# Side-chain swaps in a nanobody against a heavy-metal-associated domain

A mostly helical surface that mixes a tryptophan with polar and charged side chains poses a chemical problem: a binder must cover the ring without stranding nearby charges away from water. The target here was such a protein, a heavy-metal-associated domain-containing protein from Gammaproteobacteria, and the binder was a nanobody. All structures and binding effects described were computed, and none was measured.

Target sequence: MMLKLKIENMTCNHCISMITKAIVQWQADAKVEVDLAKQFVKIDSKLSEDEILHALDEAGYPAVVAGSCCSMQMKCRSNL

Starting nanobody: QVQLQESGGGLVQAGDSLRLSCTTSGSIFRLSRMGWFRQAPGEEREFGASISSSGDTNYADSVKGRFTISRDNAKNTVYLQMNSLKAEDTAVYYCAALDVGRYPSRGSRIYWGQGTQVTVSS

Here is the predicted structure of the unmutated complex.
Amino acid sequence: MMLKLKIENMTCNHCISMITKAIVQWQADAKVEVDLAKQFVKIDSKLSEDEILHALDEAGYPAVVAGSCCSMQMKCRSNL
Amino acid sequence: QVQLQESGGGLVQAGDSLRLSCTTSGSIFRLSRMGWFRQAPGEEREFGASISSSGDTNYADSVKGRFTISRDNAKNTVYLQMNSLKAEDTAVYYCAALDVGRYPSRGSRIYWGQGTQVTVSS
């Protein structure tokens, strides 16, 4: 499964290794691609969306699913 | 509180088999990815194996073919069957649960057991 995420507190190269480790520790051959400038991460793994989001949050990198364009409908609701 | 309790560790000879068990208290087991990690003296804790709530397994290359992870959701228990043990497998083995409760409104949790010692001698 390929998952695209936005991670707003991903600001340095050390974040890449922390994010990669958070995922790979549950699936050693997971593929993690990071775009630091755009703060996007693509994860190709067998982990579920919920497992990925919870693993990243536990590591200090709360993320939101960027996904395909359909996910943007949920962002129109207030969550503050 | 959530508690993970490992059992089944001990002293064995190289080539032996050993089965570890980890029982989870509380309601988080059914939806959690469960894992076994290990830490040898002077080293960082490393991944061994994990199993999803639906039974999908992943293994570190160092244990593939020798170790088997399984789960019994009725007993809230995850197992690690360790075959063909080597001296290099000597470590404290930790059970872990990646809690996949409601997200994103709560801080996520990885719950860790206290560990069980496995020692493999010649």

Numbering runs sequentially along each chain, not by an antibody scheme. Each variant was built on the best design so far and compared with it, and its swaps were carried forward only where stated.

Variant 1. S50T/N58K changed the binder's CDR2, where S50 hydrogen-bonded to the backbone of target W26 and N58 lay against target Q27. Modelled in complex with the target, the variant was seemingly a much weaker binder. No reliable binding mode emerged. A branched threonine or a long, charged lysine may have fitted poorly, but their effects could not be separated.

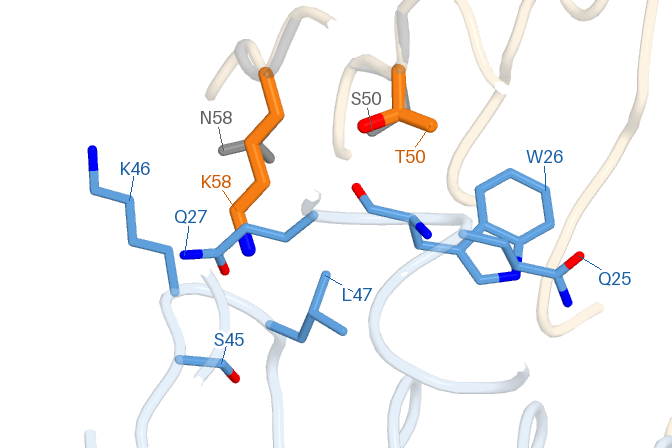
S50T/N58K overlaid on the earlier pose near target Q25, W26 and Q27, with old side chains gray, new ones orange and target residues blue. Dashes in these pictures mark polar contacts in a single prediction; the discussion ignores those that don't recur across predictions.

Variant 2. L98Y/Y103H altered CDR3, where L98 packed against target W26, E51, H54 and A55, and Y103 had no lasting contact. Predicted recognition of the target was far poorer, and the binder's placement was uncertain. Tyrosine was plausibly too large for the leucine's space, although Y103H may have contributed.

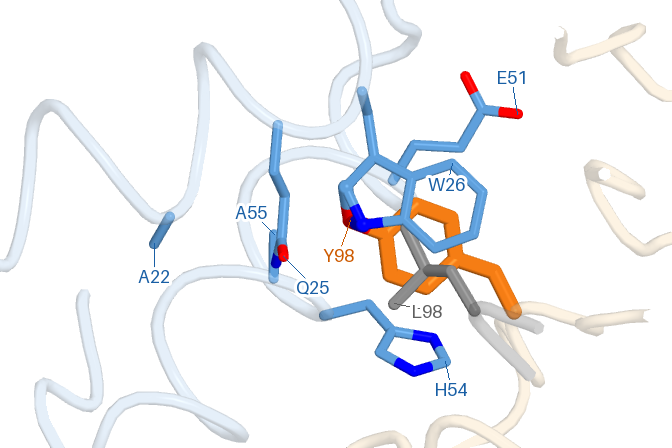
L98Y beside target W26, E51, H54 and A55.

Variant 3. R33E/R109H replaced two arginines. In CDR1, R33 rested on target W26 and L47 and formed a salt bridge with target E51; in CDR3, R109 only grazed target E58. With these swaps, the complex was expected to be far less stable, and it had no dependable geometry. A glutamate facing target E51 would turn attraction into repulsion, making R33E the likelier cause.

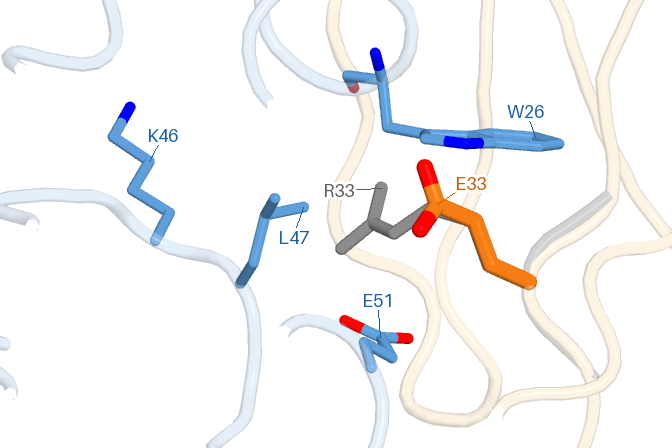
R33E overlaid on the earlier pose near target W26, L47 and E51.

Variant 4. R33K, made alone, kept a positive charge where arginine met target W26, L47 and E51. The modelled variant appeared to bind much more weakly and found no convincing pose. Charge alone was apparently insufficient: lysine lacks the reach and the flat guanidinium group that can let arginine pair with a carboxylate while lying against a ring.

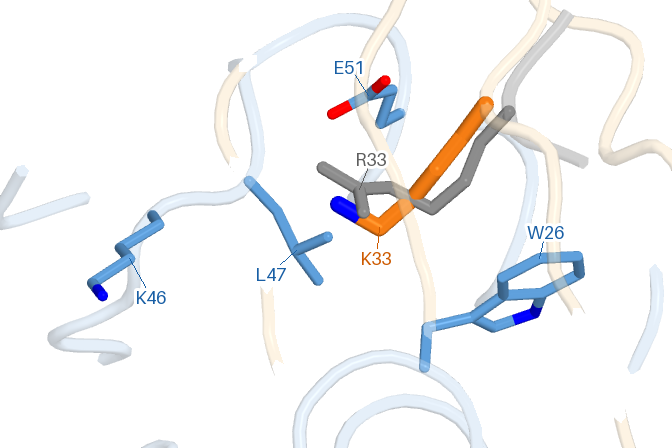
R33K with target W26, L47 and E51.

Variant 5. S50H/Y59I exchanged the serine bonded to the backbone of target W26 and a CDR2 tyrosine with no persistent target contact. Recognition was computed to be much poorer, with no trustworthy arrangement of the two chains. A histidine ring may have been too bulky so near the target's backbone, though Y59I was not tested separately.

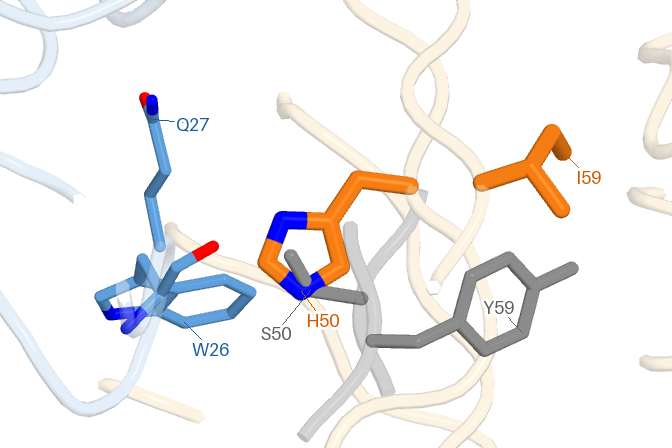
S50H/Y59I near target W26 and Q27.

Variant 6. A96L enlarged a residue at the base of CDR3 that just brushed target W26. The resulting complex was predicted to be far less stable, and its contacts could not be assigned. The light contact probably did not mean spare room, and leucine may have crowded the tryptophan or the binder's own side chains.

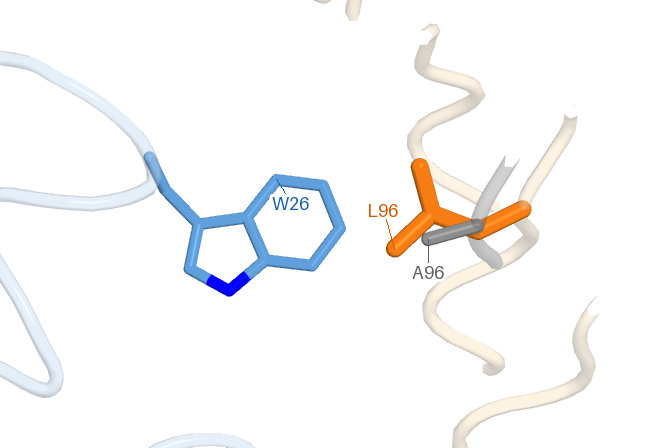
A96L beside target W26.

Variant 7. I110F put an aromatic ring in CDR3, where isoleucine packed against target W26 and E58. In the model, this variant was seemingly a far weaker binder, without a well-defined pose. Both side chains are hydrophobic, so size or shape was the likely difficulty.

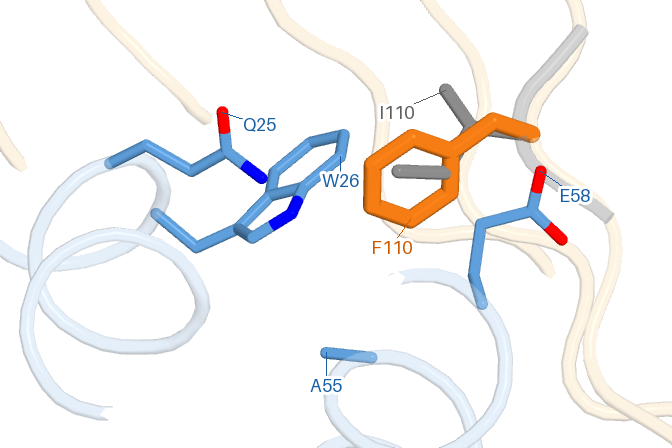
I110F among target Q25, W26, A55 and E58.

Variant 8. R33Y/Y103Q replaced the arginine paired with target E51 and the CDR3 tyrosine that made no regular contact. Predicted recognition fell sharply, and the binding mode was unresolved. Tyrosine could in principle stack on target W26 but cannot form a salt bridge, which may explain the loss; the share of Y103Q was unknown.

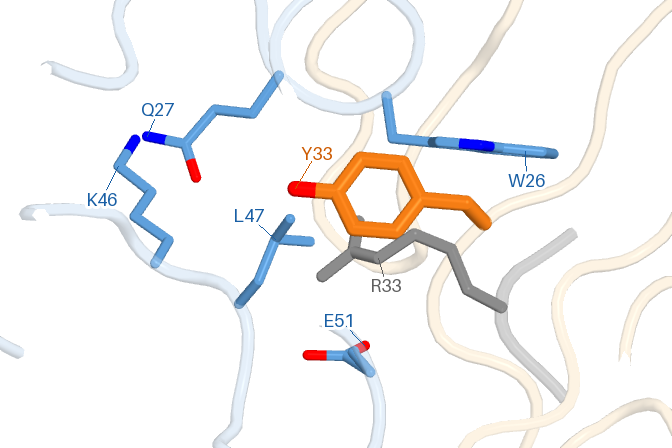
R33Y near target W26, L47 and E51.

Variant 9. L98I/R109Y changed the leucine nestled among target W26, E51, H54 and A55, and the arginine at the edge of target E58. The complex was expected to be less stable, though the drop was smaller than in the preceding variants. No pose was reliable. Isoleucine has leucine's volume but branches nearer the backbone, perhaps spoiling the fit, and R109Y may also have mattered.

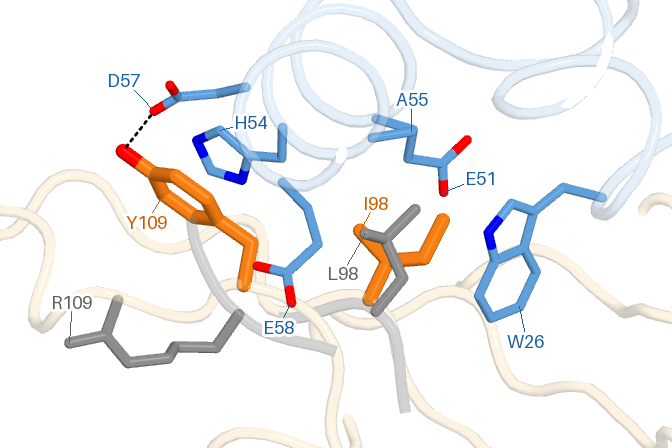
L98I/R109Y with target W26, E51, H54, D57 and E58.

Variant 10. R33F/G35V altered CDR1 at the arginine bridging to target E51 and at a glycine in faint contact with target W26. The variant was modelled as a much weaker binder and could not be placed with confidence. Phenylalanine offers the glutamate no charge partner, and valine may have added bulk where there was little space.

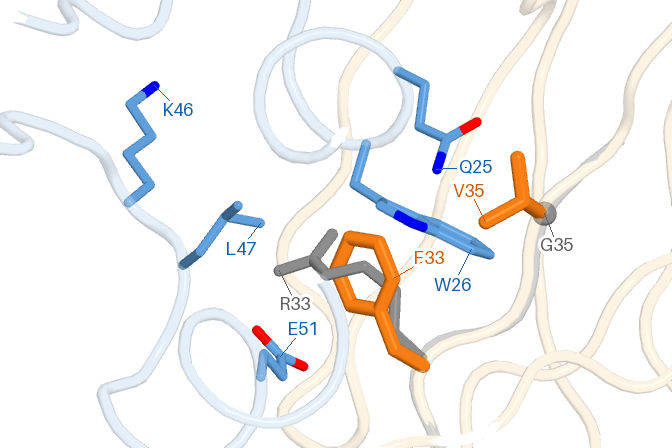
R33F/G35V overlaid on the earlier pose near target W26, L47 and E51.

Variant 11. R33F/M34L paired the same swap at R33 with one at the neighbouring methionine, which scarcely reached target W26. Computed recognition was far poorer, and the pose was again uncertain. The removal of arginine, shared with the previous variant, was the simplest explanation, although M34L was not isolated.

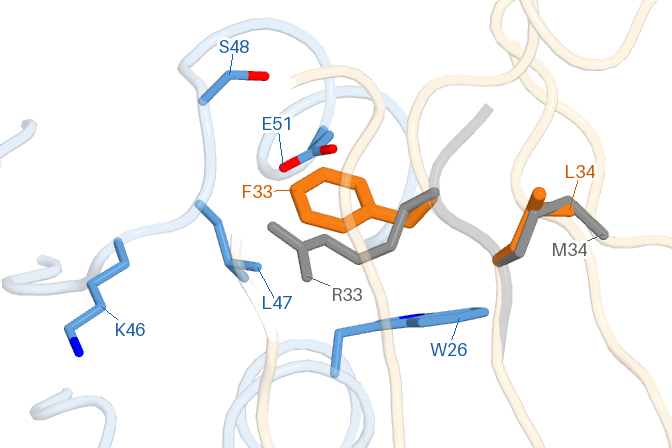
R33F/M34L overlaid on the earlier pose near target W26, L47 and E51.

Variant 12. G101L added a side chain to a CDR3 glycine that lightly touched target H54. With this swap, the complex was predicted to be more stable, and G101L was carried forward. L101 still only skimmed target H54, and binder V100 lost its packing on that residue, so the contacts did not explain the gain. Replacing a flexible glycine may have restricted the loop to more suitable shapes.

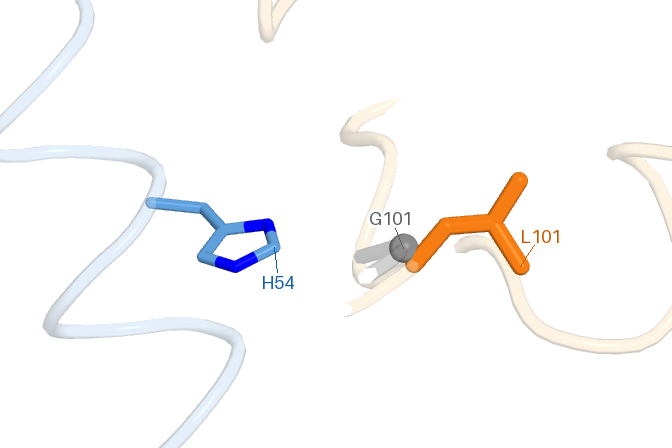
G101L beside target H54.

Variant 13. S50A/L98V removed the hydroxyl from the serine bonded to the backbone of target W26 and shortened the leucine contacting target W26, E51, H54 and A55. The modelled variant seemed a far weaker binder, with no credible pose. A lost hydrogen bond, a gap in the packing, or both could have been responsible.

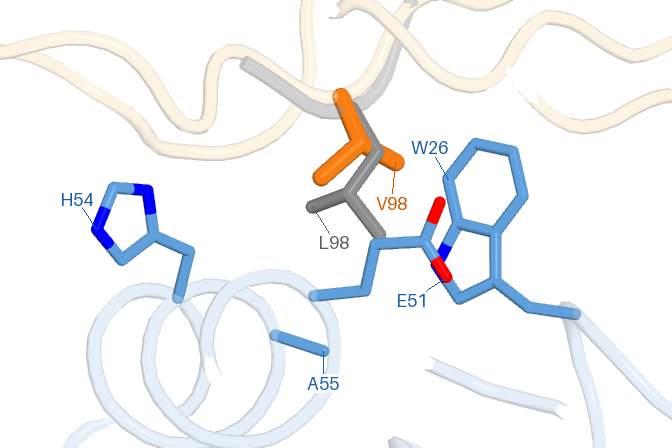
L98V overlaid on the earlier pose near target W26, E51, H54 and A55.

Variant 14. R102K/R109H changed two CDR3 arginines. In the best design so far, R102 formed a salt bridge with target D50 but lay near the like charge of target R77. R109 now packed on target H54 and E58, with a salt bridge to target D57 and a backbone hydrogen bond to target E58. Predicted recognition was better, and both swaps were kept. K102 made a backbone hydrogen bond to target H54, while H109 retained the packing and backbone bond and also lay against target D57, hydrogen-bonding to it. Binder V100 regained its packing on target H54, and binder D99 lost a backbone bond to it. Relief of repulsion or a snugger histidine may have outweighed the lost salt bridges. R109H had also been part of variant 3, which suggests that R33E was the problem there.

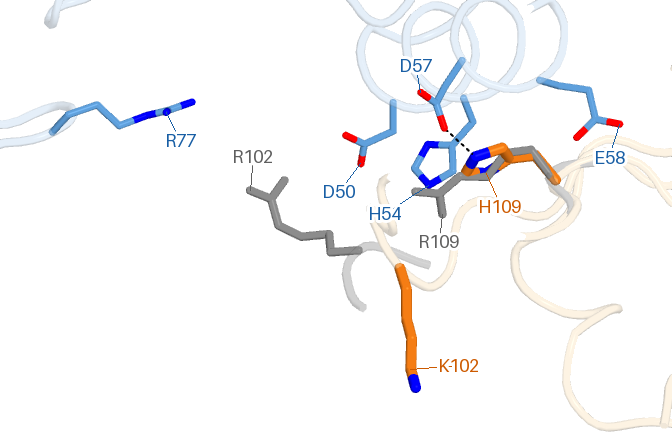
R102K/R109H with target D50, H54, D57, E58 and R77.

Variant 15. S50N put an amide in place of the hydroxyl bonded to the backbone of target W26. The complex was expected to be about as stable as before, and the swap was not adopted. N50 kept the bond and packed on the tryptophan; binder N58 also gained a bond to that backbone, while framework F47 lost its packing on target W26. These changes may have cancelled. The position seemingly tolerated a compact, unbranched-at-the-base hydrogen-bond donor.

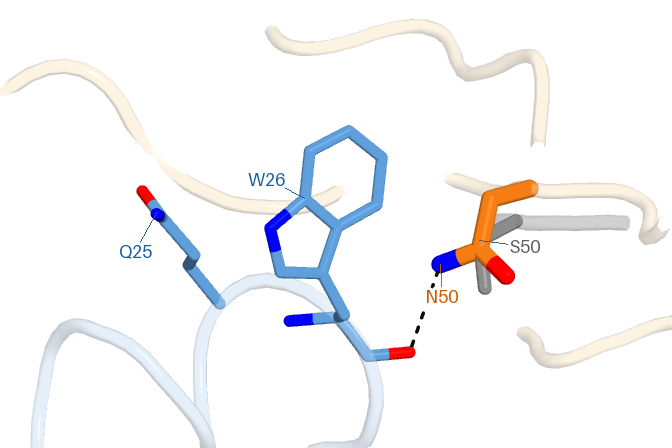
S50N beside target Q25 and W26.

Variant 16. D99T/S108T changed two CDR3 residues, which at this stage barely reached target H54 and E58, respectively. Modelled with the target, the variant was seemingly a stronger binder, and both swaps were retained. T99 made a backbone hydrogen bond to target H54, while T108 remained marginal. Binder H109 gained a hydrogen bond to target H54, and binder V100 lost its packing there. Removing a negative charge near an acidic helix may have helped, but neither swap was tested alone.

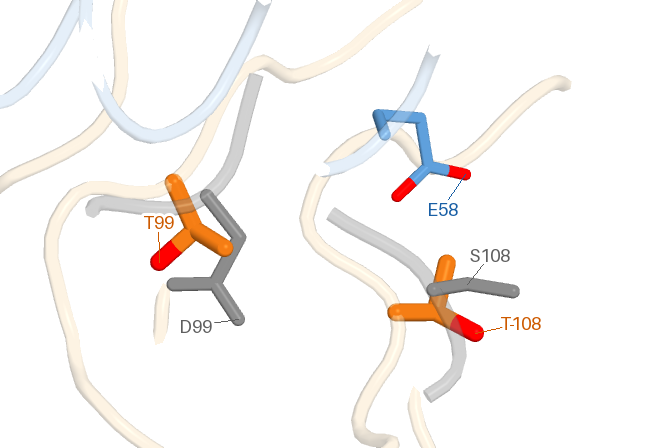
D99T/S108T with target E58.

Variant 17. R33K/H109P replaced the arginine on target W26, L47 and E51 and the histidine bonded to target H54, D57 and E58. Recognition was predicted to be much poorer, and no pose could be trusted. R33K alone had been similarly damaging in the earlier design, so the cost of proline was unclear, although it lacks both histidine's polar ring and a backbone NH.

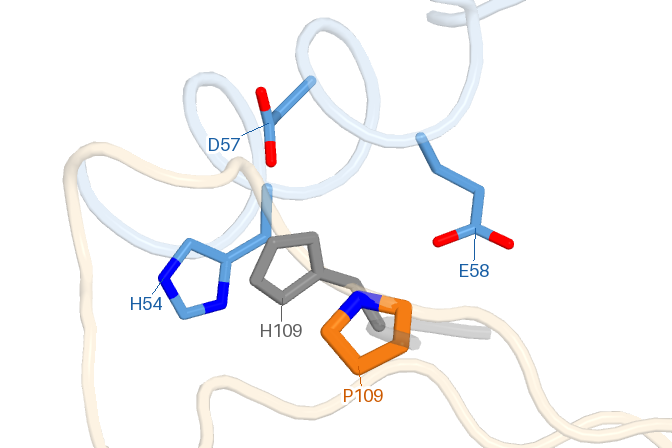
H109P overlaid on the earlier pose near target H54, D57 and E58.

Variant 18. G35T/I110L changed the glycine grazing target W26 and the isoleucine packed on target W26 and E58. The computed complex was far less stable and had no settled geometry. Either added bulk at position 35 or altered branching at position 110 could have disturbed the fit around the tryptophan.

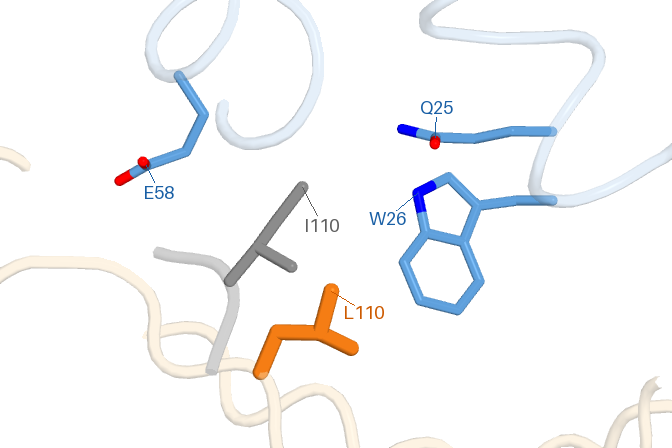
I110L with target Q25, W26 and E58.

Variant 19. Y59N/T99I replaced a CDR2 tyrosine now just touching target A28 and the threonine whose backbone bonded to target H54. The variant was modelled as a much weaker binder. N59 had no stable contact, and I99 only brushed target H54. Binder H109 also lost its hydrogen bond to that histidine, though binder L101 gained a backbone bond to it. Isoleucine may have shifted the loop, but Y59N could also have contributed.

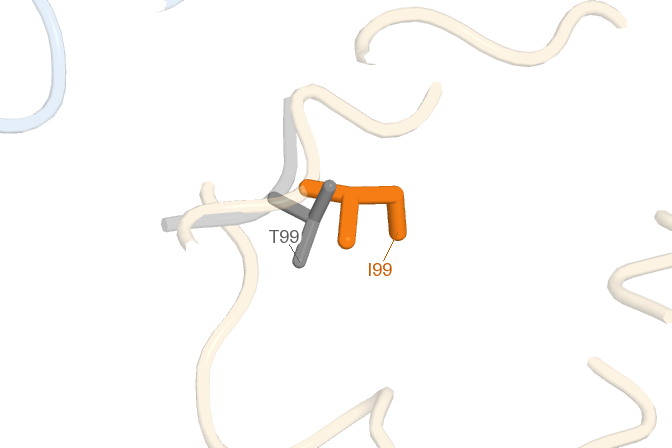
Close-up of T99I, with no target residue near enough to be drawn.

The best design overall was variant 16, carrying D99T/G101L/R102K/S108T/R109H, all in CDR3. It was predicted to bind far better than the starting nanobody, with moderate confidence in the modelled interface.

Final nanobody: QVQLQESGGGLVQAGDSLRLSCTTSGSIFRLSRMGWFRQAPGEEREFGASISSSGDTNYADSVKGRFTISRDNAKNTVYLQMNSLKAEDTAVYYCAALTVLKYPSRGTHIYWGQGTQVTVSS

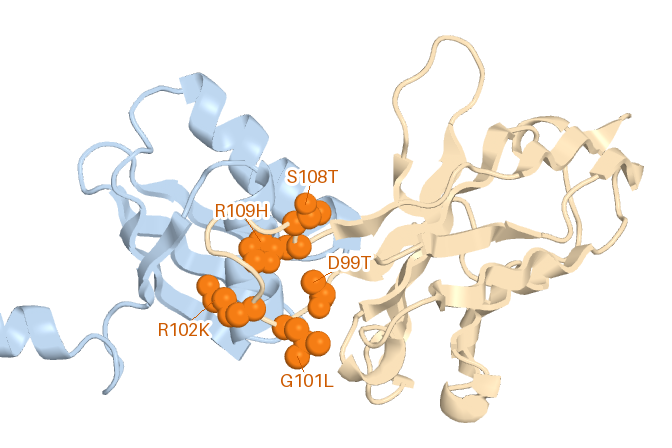
The final complex, with the target pale blue, the binder pale orange and the side chains that differ from the start as orange spheres.

The predictions favor keeping the binder's fit around target W26. That meant arginine at position 33, also paired with target E51; a small hydrogen-bond donor at position 50, serine or asparagine; and the aliphatic L98 and I110, although L98 was only ever changed alongside another residue. Binder F37 and F47 covered target Q25 and W26, binder E44 paired with target K21, and binder V100 packed on target D50 and E51, but none of these was varied.

Along the target helix bearing H54, D57 and E58, the predictions favor a CDR3 with leucine at position 101 and uncharged hydrogen-bonding partners, T99 and H109, each introduced as part of a pair. They argue against replacing R33, even with lysine, and against added bulk beside target W26, most clearly at binder positions 96 and 110.